Q: What is the target, and where does the binder sit?

A: It is a pseudouridine synthase from Betaproteobacteria, possibly one domain of it. The site is a set of largely hydrophobic strands bordered by helices and loops.

Q: The target sequence is: MAEPIRLSKLMSERGLCSRRKADVLRGLAPAGRLDIDSQGLLVFTQDGRIAKHLIGADSEIEKEYLVRVAGSLDERNLARLNHGLTLDGAKLKPAKVSWQNQDQLRFILKEGKKRQIRRMCEMVGLKVLGLKRVRIGKVMLGDLPEGQWRYLREDERF

The starting 63-residue minibinder is: EEALIEAWDDELYERLSESFRELARKGGKKLTFLMNFSMTDVEKFERNIDRIFRSLEEELERQ

Backbone model:
């Protein structure tokens, strides 16, 4: 896919769904967005209470990311990632940022300004090579393979 | 900003919201699912679309 296309247009033009099936899909809303060039956990729901909990204006839900980086990060700059950075003229909420392994950082955020993690990393001299959301609230991406989906289990709550 | 994700969000939200209200009026079960998304996963999503539609159609027909 060299050129951008809308998913709804793609589905319709390829005959992947009838008109009735396309109307049924209108009841499923993504509960949150992934930034361009991000990957991982995306939630679709027909439940307005879940949508409000995940993306409502007062939402305090944690989102967890694994971020593959290039560059050096000393203790001072790691502390800055956790607290004290400013984006768009406002202090960021405290974050939880730690090394997951030798080239991945783990970010836990309660906010999601446009390209926030990428801009934070840039401020401390890191280049983001990959960014994957692995958790929203108490629900984990787990071992769900890339490109696959599953229903939310009855015992799962965000 | 030519990414598929951007186009996905705007139109999909509007279309999904209408069907969501229709499903709620029928009193059916409200579905929630998770996806491990990436750009290559759009093609896998297309291949799995029948499973999603089948689940939704079965839910609607149980009304």
């Amino acid at each position: 896919m060299a050129e951008p296309i809308r998913l709804s247009k793609l589905m319709s033009e390829r005959g992947l769904c009838s008109r009735r099936k396309a109307d049924v899909l209108r009841g499923l809303a993504p509960a949150g967005r992934l930034d361009i060039d991000s990957q991982g956990l995306l939630v679709f729901t027909q439940d307005g209470r879940i949508a409000k909990h995940l993306i409502g204006a007062d939402s305090e839900i944690e989102k967890e990311y694994l971020v593959r980086v290039a560059g050096s990060l000393d203790e001072r700059n790691l502390a800055r990632l956790n607290h004290g950075l400013t984006l768009d003229g406002a202090k960021l909420k405290p974050a939880k940022v730690s090394w997951q392994n030798q080239d991945q950082l783990r970010f836990i955020l309660k906010e999601g300004k446009k390209r926030q993690i990428r801009r934070m990393c840039e401020m401390v001299g890191l280049k983001v090579l990959g960014l994957k959301r692995v958790r929203i609230g108490k629900v984990m991406l787990g071992d769900l393979p890339e490109g696959q989906w599953r229903y939310l289990r009855e015992d799962e709550r965000f | 900003e030519e990414a598929l994700i951007e186009a996905w969000d705007d139109e999909l939200y509007e279309r999904l919201s209408e069907s969501f209200r229709e499903l709620a009026r029928k009193g059916g079960k409200k579905l929630t699912f998770l996806m491990n998304f990436s750009m290559t996963d759009v093609e896998k999503f297309e291949r799995n679309i029948d499973r999603i539609f089948r689940s939704l159609e079965e839910e609607l027909e149980r009304q």

How do they meet?

A: The binder's strand pairs with target strands around F44 and R150, while its two helices contact surfaces nearby. All structures and binding outcomes here come from computation, not experiment.

Q: What do the binder replacements R15Y+L56V do?

A: Predicted affinity is about the same, so the starting design remains the current lead. In the first helix, Y15 removes a positive charge near target R26 and hydrogen-bonds to its backbone. In the second, V56 trades target L25 and L28 for V24. Gains and losses may cancel.

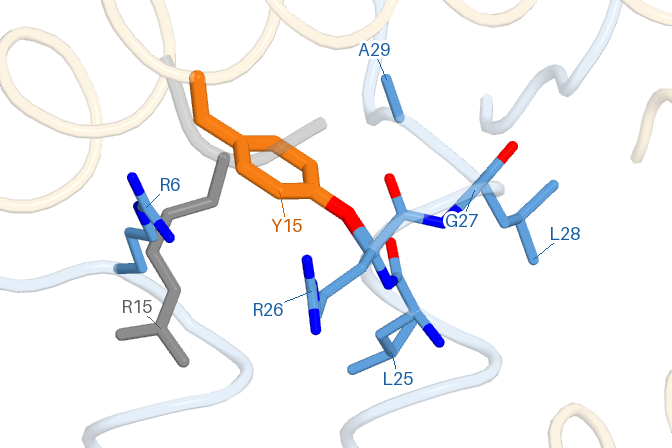
R15Y is overlaid on the new pose near target L25 and R26, with the old side chain gray, the new orange and target residues blue. Throughout, dashed lines are the polar contacts of just the one model drawn; only those that persist from model to model count as bonds in the text.

Q: And L16I+K30P?

A: The predicted effect is neutral. Helix residue 16 loses target A29 and only grazes L28, while the loop proline keeps lysine's contacts with target Q46 and D47.

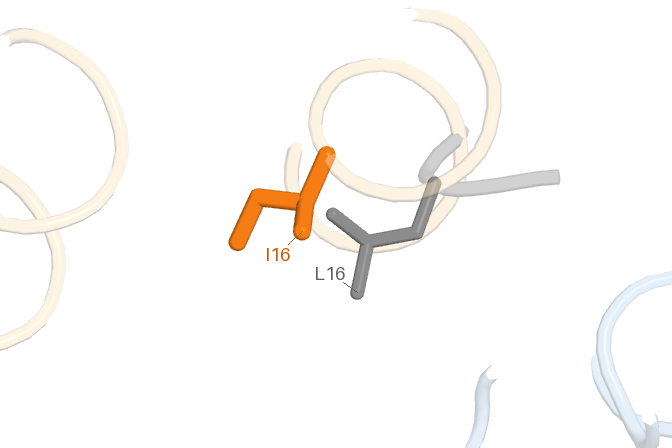
L16I is overlaid on the new pose, with no target residue close enough to draw.

Q: What about Y13N+K44R?

A: This mutant ranks level with the current lead. Both helix positions go from marginal contact to nothing steady, and the pose shifts.

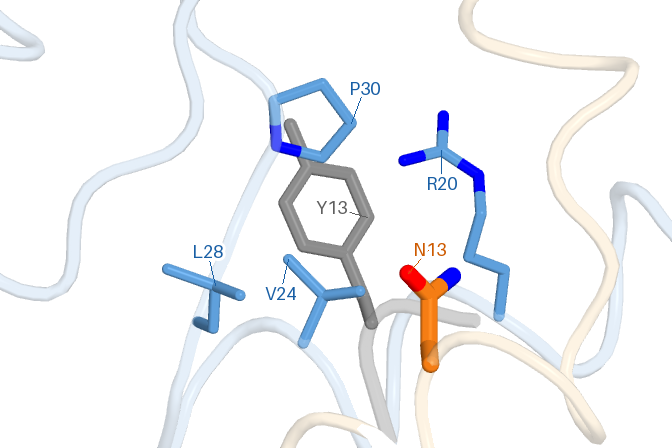
Y13N is overlaid near target V24, L28 and P30.

Q: How does D9E+R51H fare?

A: It is predicted to improve binding and becomes the current lead. First-helix residue 9 loses its salt bridge to target R33, while second-helix H51 gains a hydrogen bond to target Q148. The binder shifts, pairing its M39 backbone with target D37. Either replacement could be responsible.

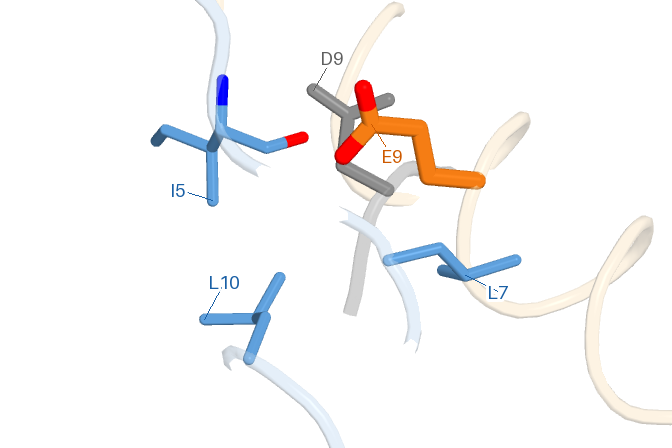
D9E is overlaid near target I5, L7 and L10.

Q: What does R21G do?

A: Predicted affinity hardly changes, and R21 stays. This helix arginine has no steady partner, and glycine merely brushes target L25 and L28 in a shifted pose.

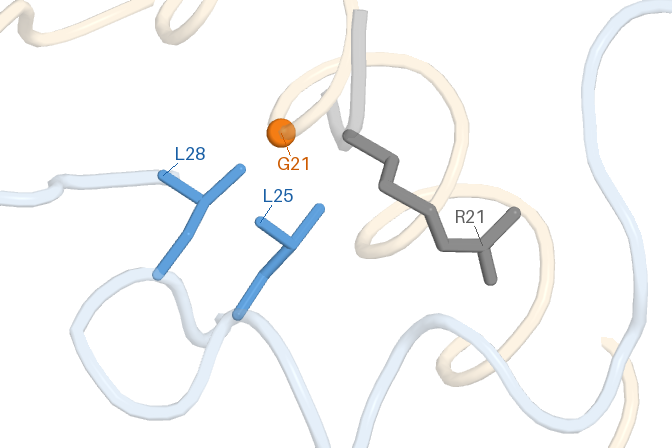
R21G is overlaid near target L25 and L28.

Q: And F33I+L34V, in the strand?

A: The predicted effect is positive, and both carry forward. Their backbone hydrogen bonds survive a shift in pose. I33 still rests against target W149 and Y151, while V34 gives up several hydrophobic contacts and gains target L152. Beta-branched side chains favor strands, which may explain the pair's advantage.

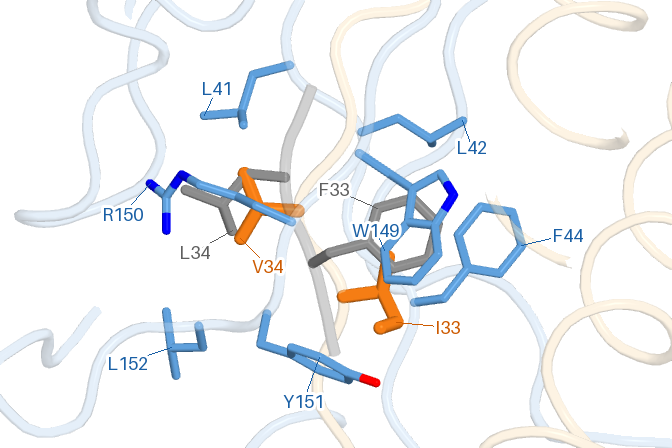
F33I+L34V is shown with target F44, W149, R150, Y151 and L152.

Q: What about S17Y+T32E?

A: The pair is predicted to stabilize the complex and is kept. Helix residue 17 trades a hydrogen bond to target L28 for contact with L25 and A29. Strand residue 32 keeps its hydrogen bond to target T45 and adds a salt bridge to R157, despite acidic D47 nearby. Either gain could matter.

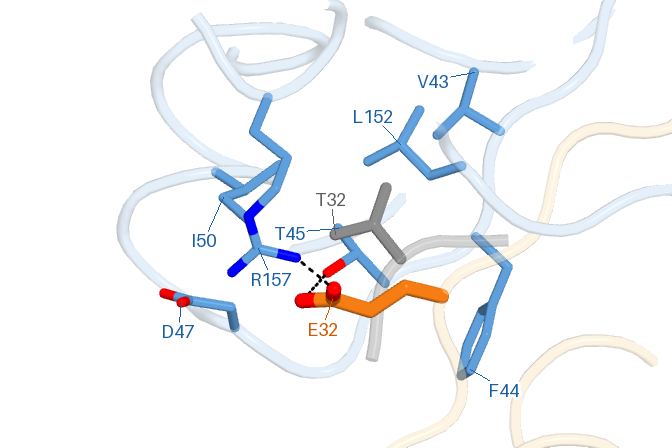
T32E is shown with target T45, D47, L152 and R157.

Q: How does K30I+I33F compare?

A: It ranks worse and is dropped. Loop residue I30 leans on target Q46, while F33 exchanges target Y151 for F44. The pose moves and binder L31 loses F44, perhaps displaced by the ring, though neither replacement is isolated.

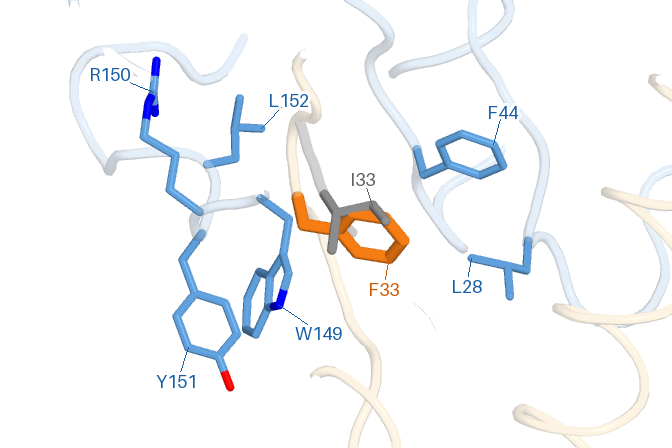
I33F is shown with target F44, W149 and Y151.

Q: And E11R+K44E, one in each helix?

A: Predicted affinity is lower. Position 11 has no lasting contact either way, but E44 puts a negative charge near target E146, which lysine only grazes. Repulsion is a plausible cause.

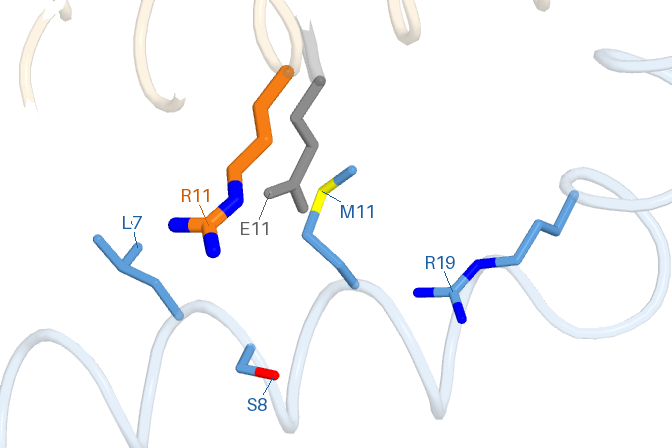
E11R is shown with target L7, S8, M11 and R19.

Q: What does L31V do?

A: It is predicted to impair binding. Just before the strand, leucine touches target F44 and makes a backbone hydrogen bond to Q46. Valine loses both and meets target Y151 in a shifted pose, suggesting that leucine's shape and hydrophobic reach matter.

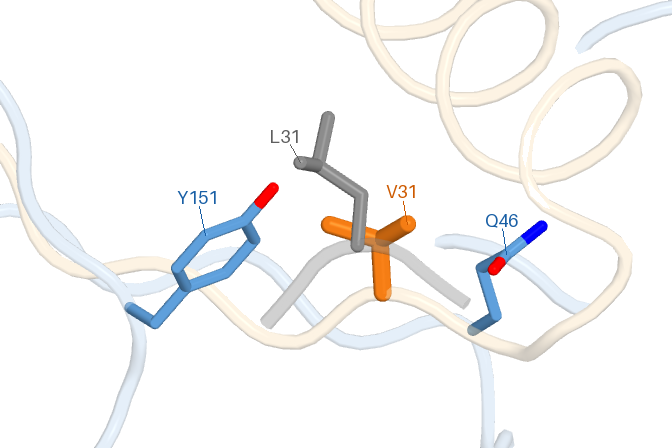
L31V is overlaid near target Q46 and Y151.

Q: What about N36L+E46W?

A: This mutant ranks far worse, and no reliable pose emerges. Strand residue N36 nestles against target L141, P145 and E146 and hydrogen-bonds to the L144 backbone, which a leucine side chain cannot do. Helix residue E46 has no steady partner, so N36L is the likelier cause, though unproven.

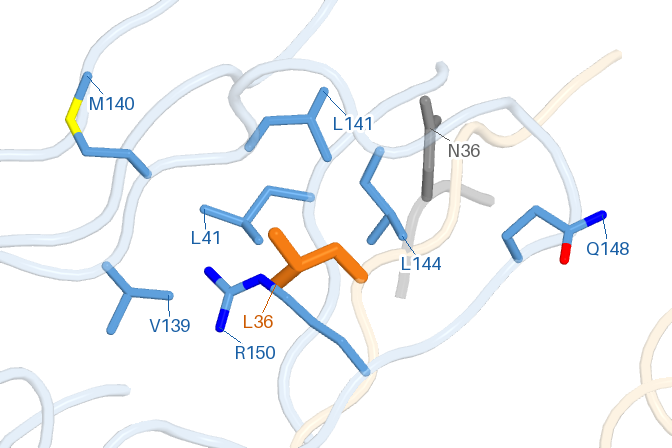
N36L is laid onto the earlier pose near target L141, L144 and Q148.

Q: And E14D+L31K?

A: The predicted effect is negative. Helix residue 14 exchanges a salt bridge to target R26 for contact with L25. K31, like valine, leaves target F44 and Q46 for Y151. Both losses may contribute.

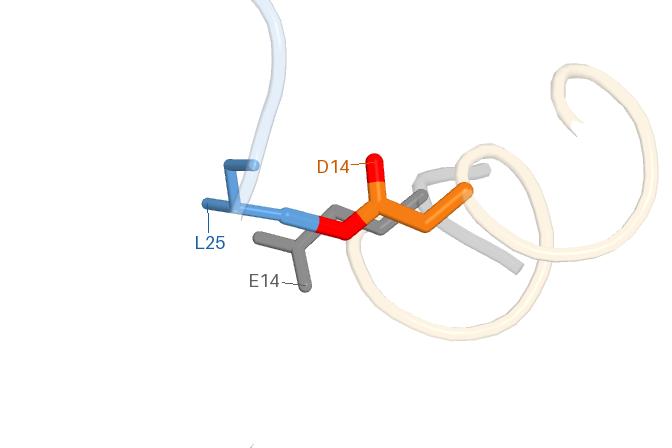
E14D is overlaid near target L25.

Q: How does V34D+T40K fare?

A: Predicted affinity is far lower. D34 gains a salt bridge to target R150, but sits among hydrophobic L41, V139 and L152, near acidic E156. Burying a charge there is probably costly. Loop residue 40 also moves from target D37 and S38 to Q39.

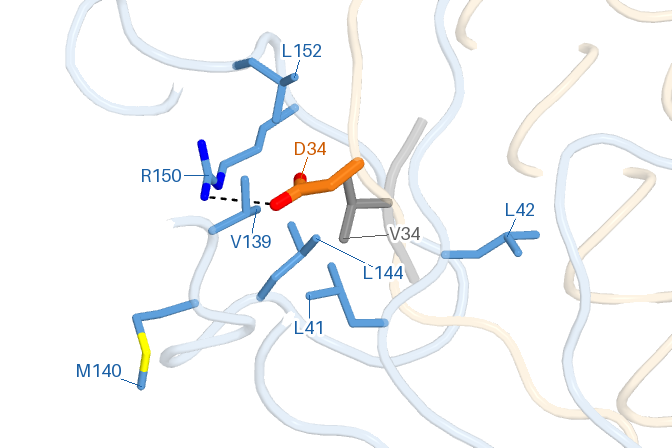
V34D is shown with target L41, V139, R150 and L152.

Q: What about F20L+E43K?

A: It ranks better and becomes the current lead. In the helices, L20 touches target F44 as phenylalanine does, and position 43 still lacks a steady partner, so local contacts explain little. Elsewhere, binder E32 loses its salt bridge but escapes target D47 and hydrogen-bonds to the Q46 backbone.

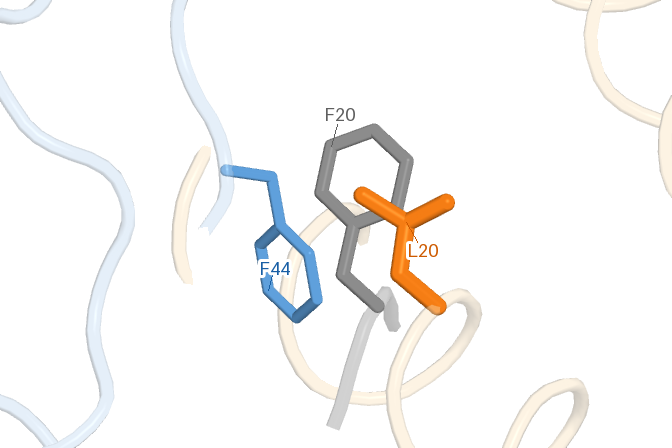
F20L is shown with target F44.

Q: And I5E+I33F?

A: The pair is predicted to destabilize the complex severely. Loop residue 5 loses its faint contact with target I36, and F33 loses target R150 and Y151. Again the pose shifts and binder L31 leaves target F44, implicating I33F without isolating it.

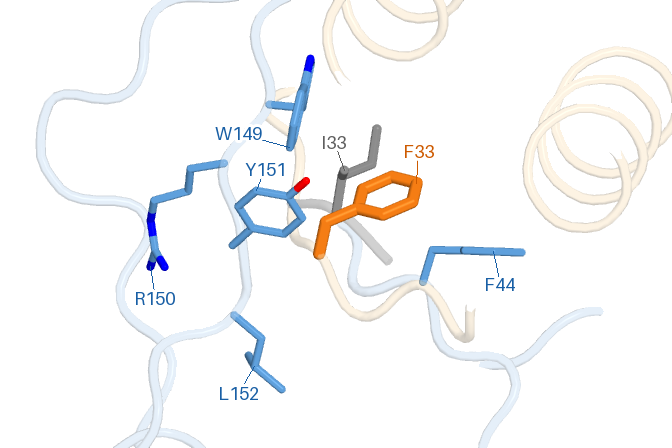
I33F is shown with target F44, W149, R150 and Y151.

Q: What does I5P do?

A: Predicted affinity is higher, and proline is kept. Like isoleucine, it only brushes target I36, which now meets binder L4 instead of W8. Proline may stiffen the loop entering the helix, but the contacts give no clear explanation.

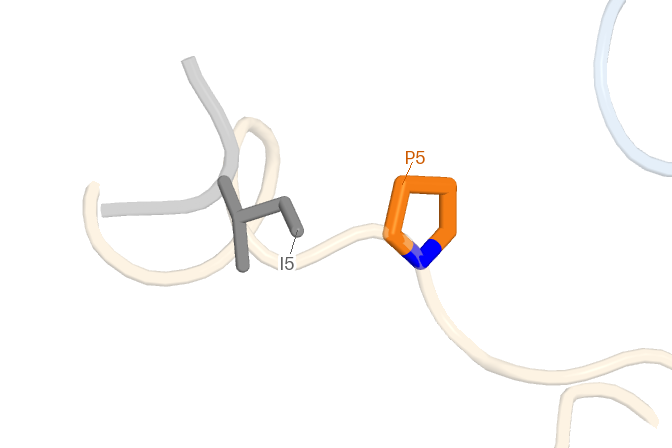
I5P is overlaid on the new pose, with no target residue near enough to draw.

Q: And M39F?

A: The predicted effect is negligible, so methionine stays. In this loop, the ring adds contacts with target L34 and L42, but a backbone hydrogen bond to D37 disappears, possibly offsetting them.

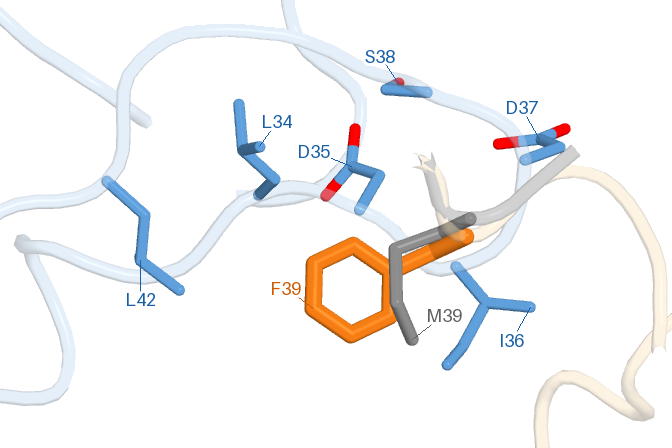
M39F is shown with target L34, I36, D37 and L42.

Q: How does V34L+N36T compare?

A: It ranks about the same and is not adopted. Binder L34 remains in hydrophobic company, trading target L152 for L144. T36 loses the hydrogen bond to target L144 but keeps backbone pairing with G147 and Q148, so that side-chain bond appears dispensable here.

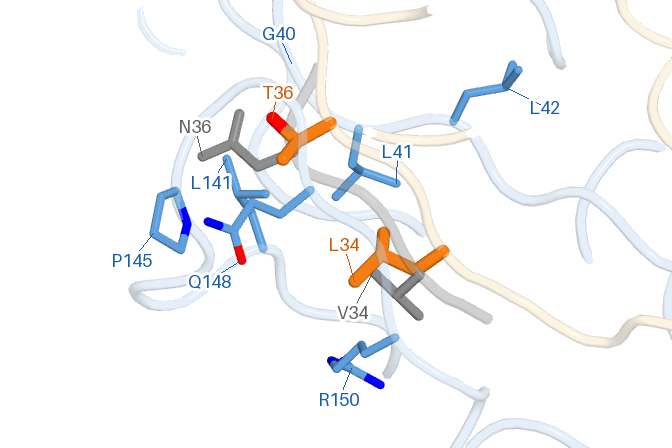
V34L+N36T is shown with target L41, L141, Q148 and R150.

Q: What about E9K+K44L?

A: Predicted affinity is essentially unchanged, and the current lead stands. K9 turns a like-charge encounter with target D35 into a salt bridge, and L44 rests on target E146. Such surface contacts may be worth little in water.

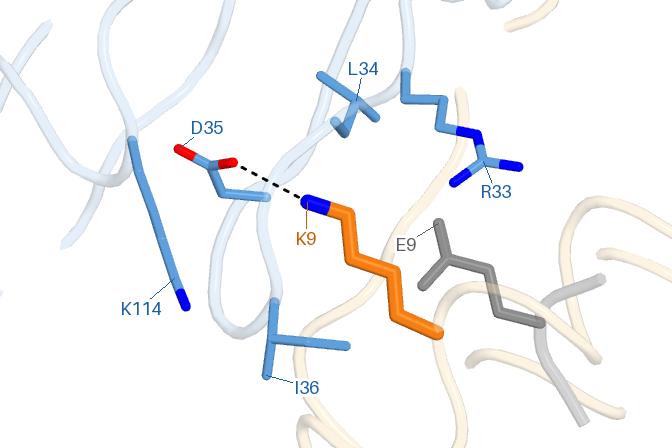
E9K is shown with target R33, D35 and I36.

Q: Which design is best overall?

A: The one carrying I5P+D9E+S17Y+F20L+T32E+F33I+L34V+E43K+R51H, which ranks far better than the start: EEALPEAWEDELYERLYESLRELARKGGKKLEIVMNFSMTDVKKFERNIDHIFRSLEEELERQ

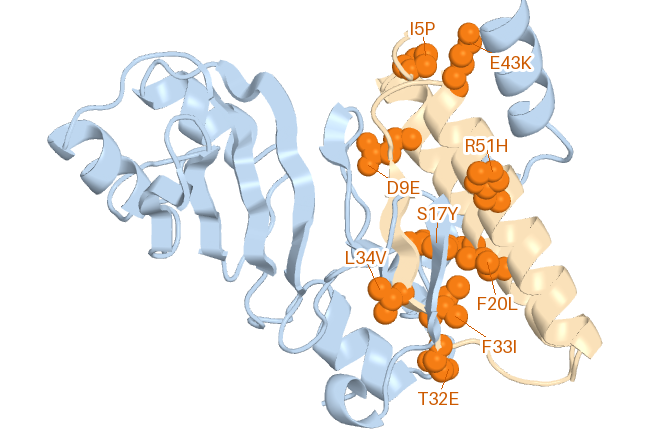
The whole complex shows the target in pale blue, the binder in pale orange and side chains that differ from the start as orange spheres.

Q: What does this target want from a binder?

A: The predictions favor a strand at binder positions 32 to 37 that pairs its backbone with the target on both sides. Leading into it, leucine at 31 reaches target F44, and glutamate at 32 hydrogen-bonds to target T45. Isoleucine suits 33, against target W149 and Y151. Position 34 takes valine or leucine beside target L41 and V139, and 36 a small polar residue, asparagine or threonine. Binder Y17 and L20 help cover target F44, and proline is favored at binder position 5.

The predictions disfavor valine at 31. Less certainly, because they come from paired replacements, they also argue against lysine at 31, phenylalanine at 33, aspartate at 34, leucine at 36 and an acid at 44, beside target E146.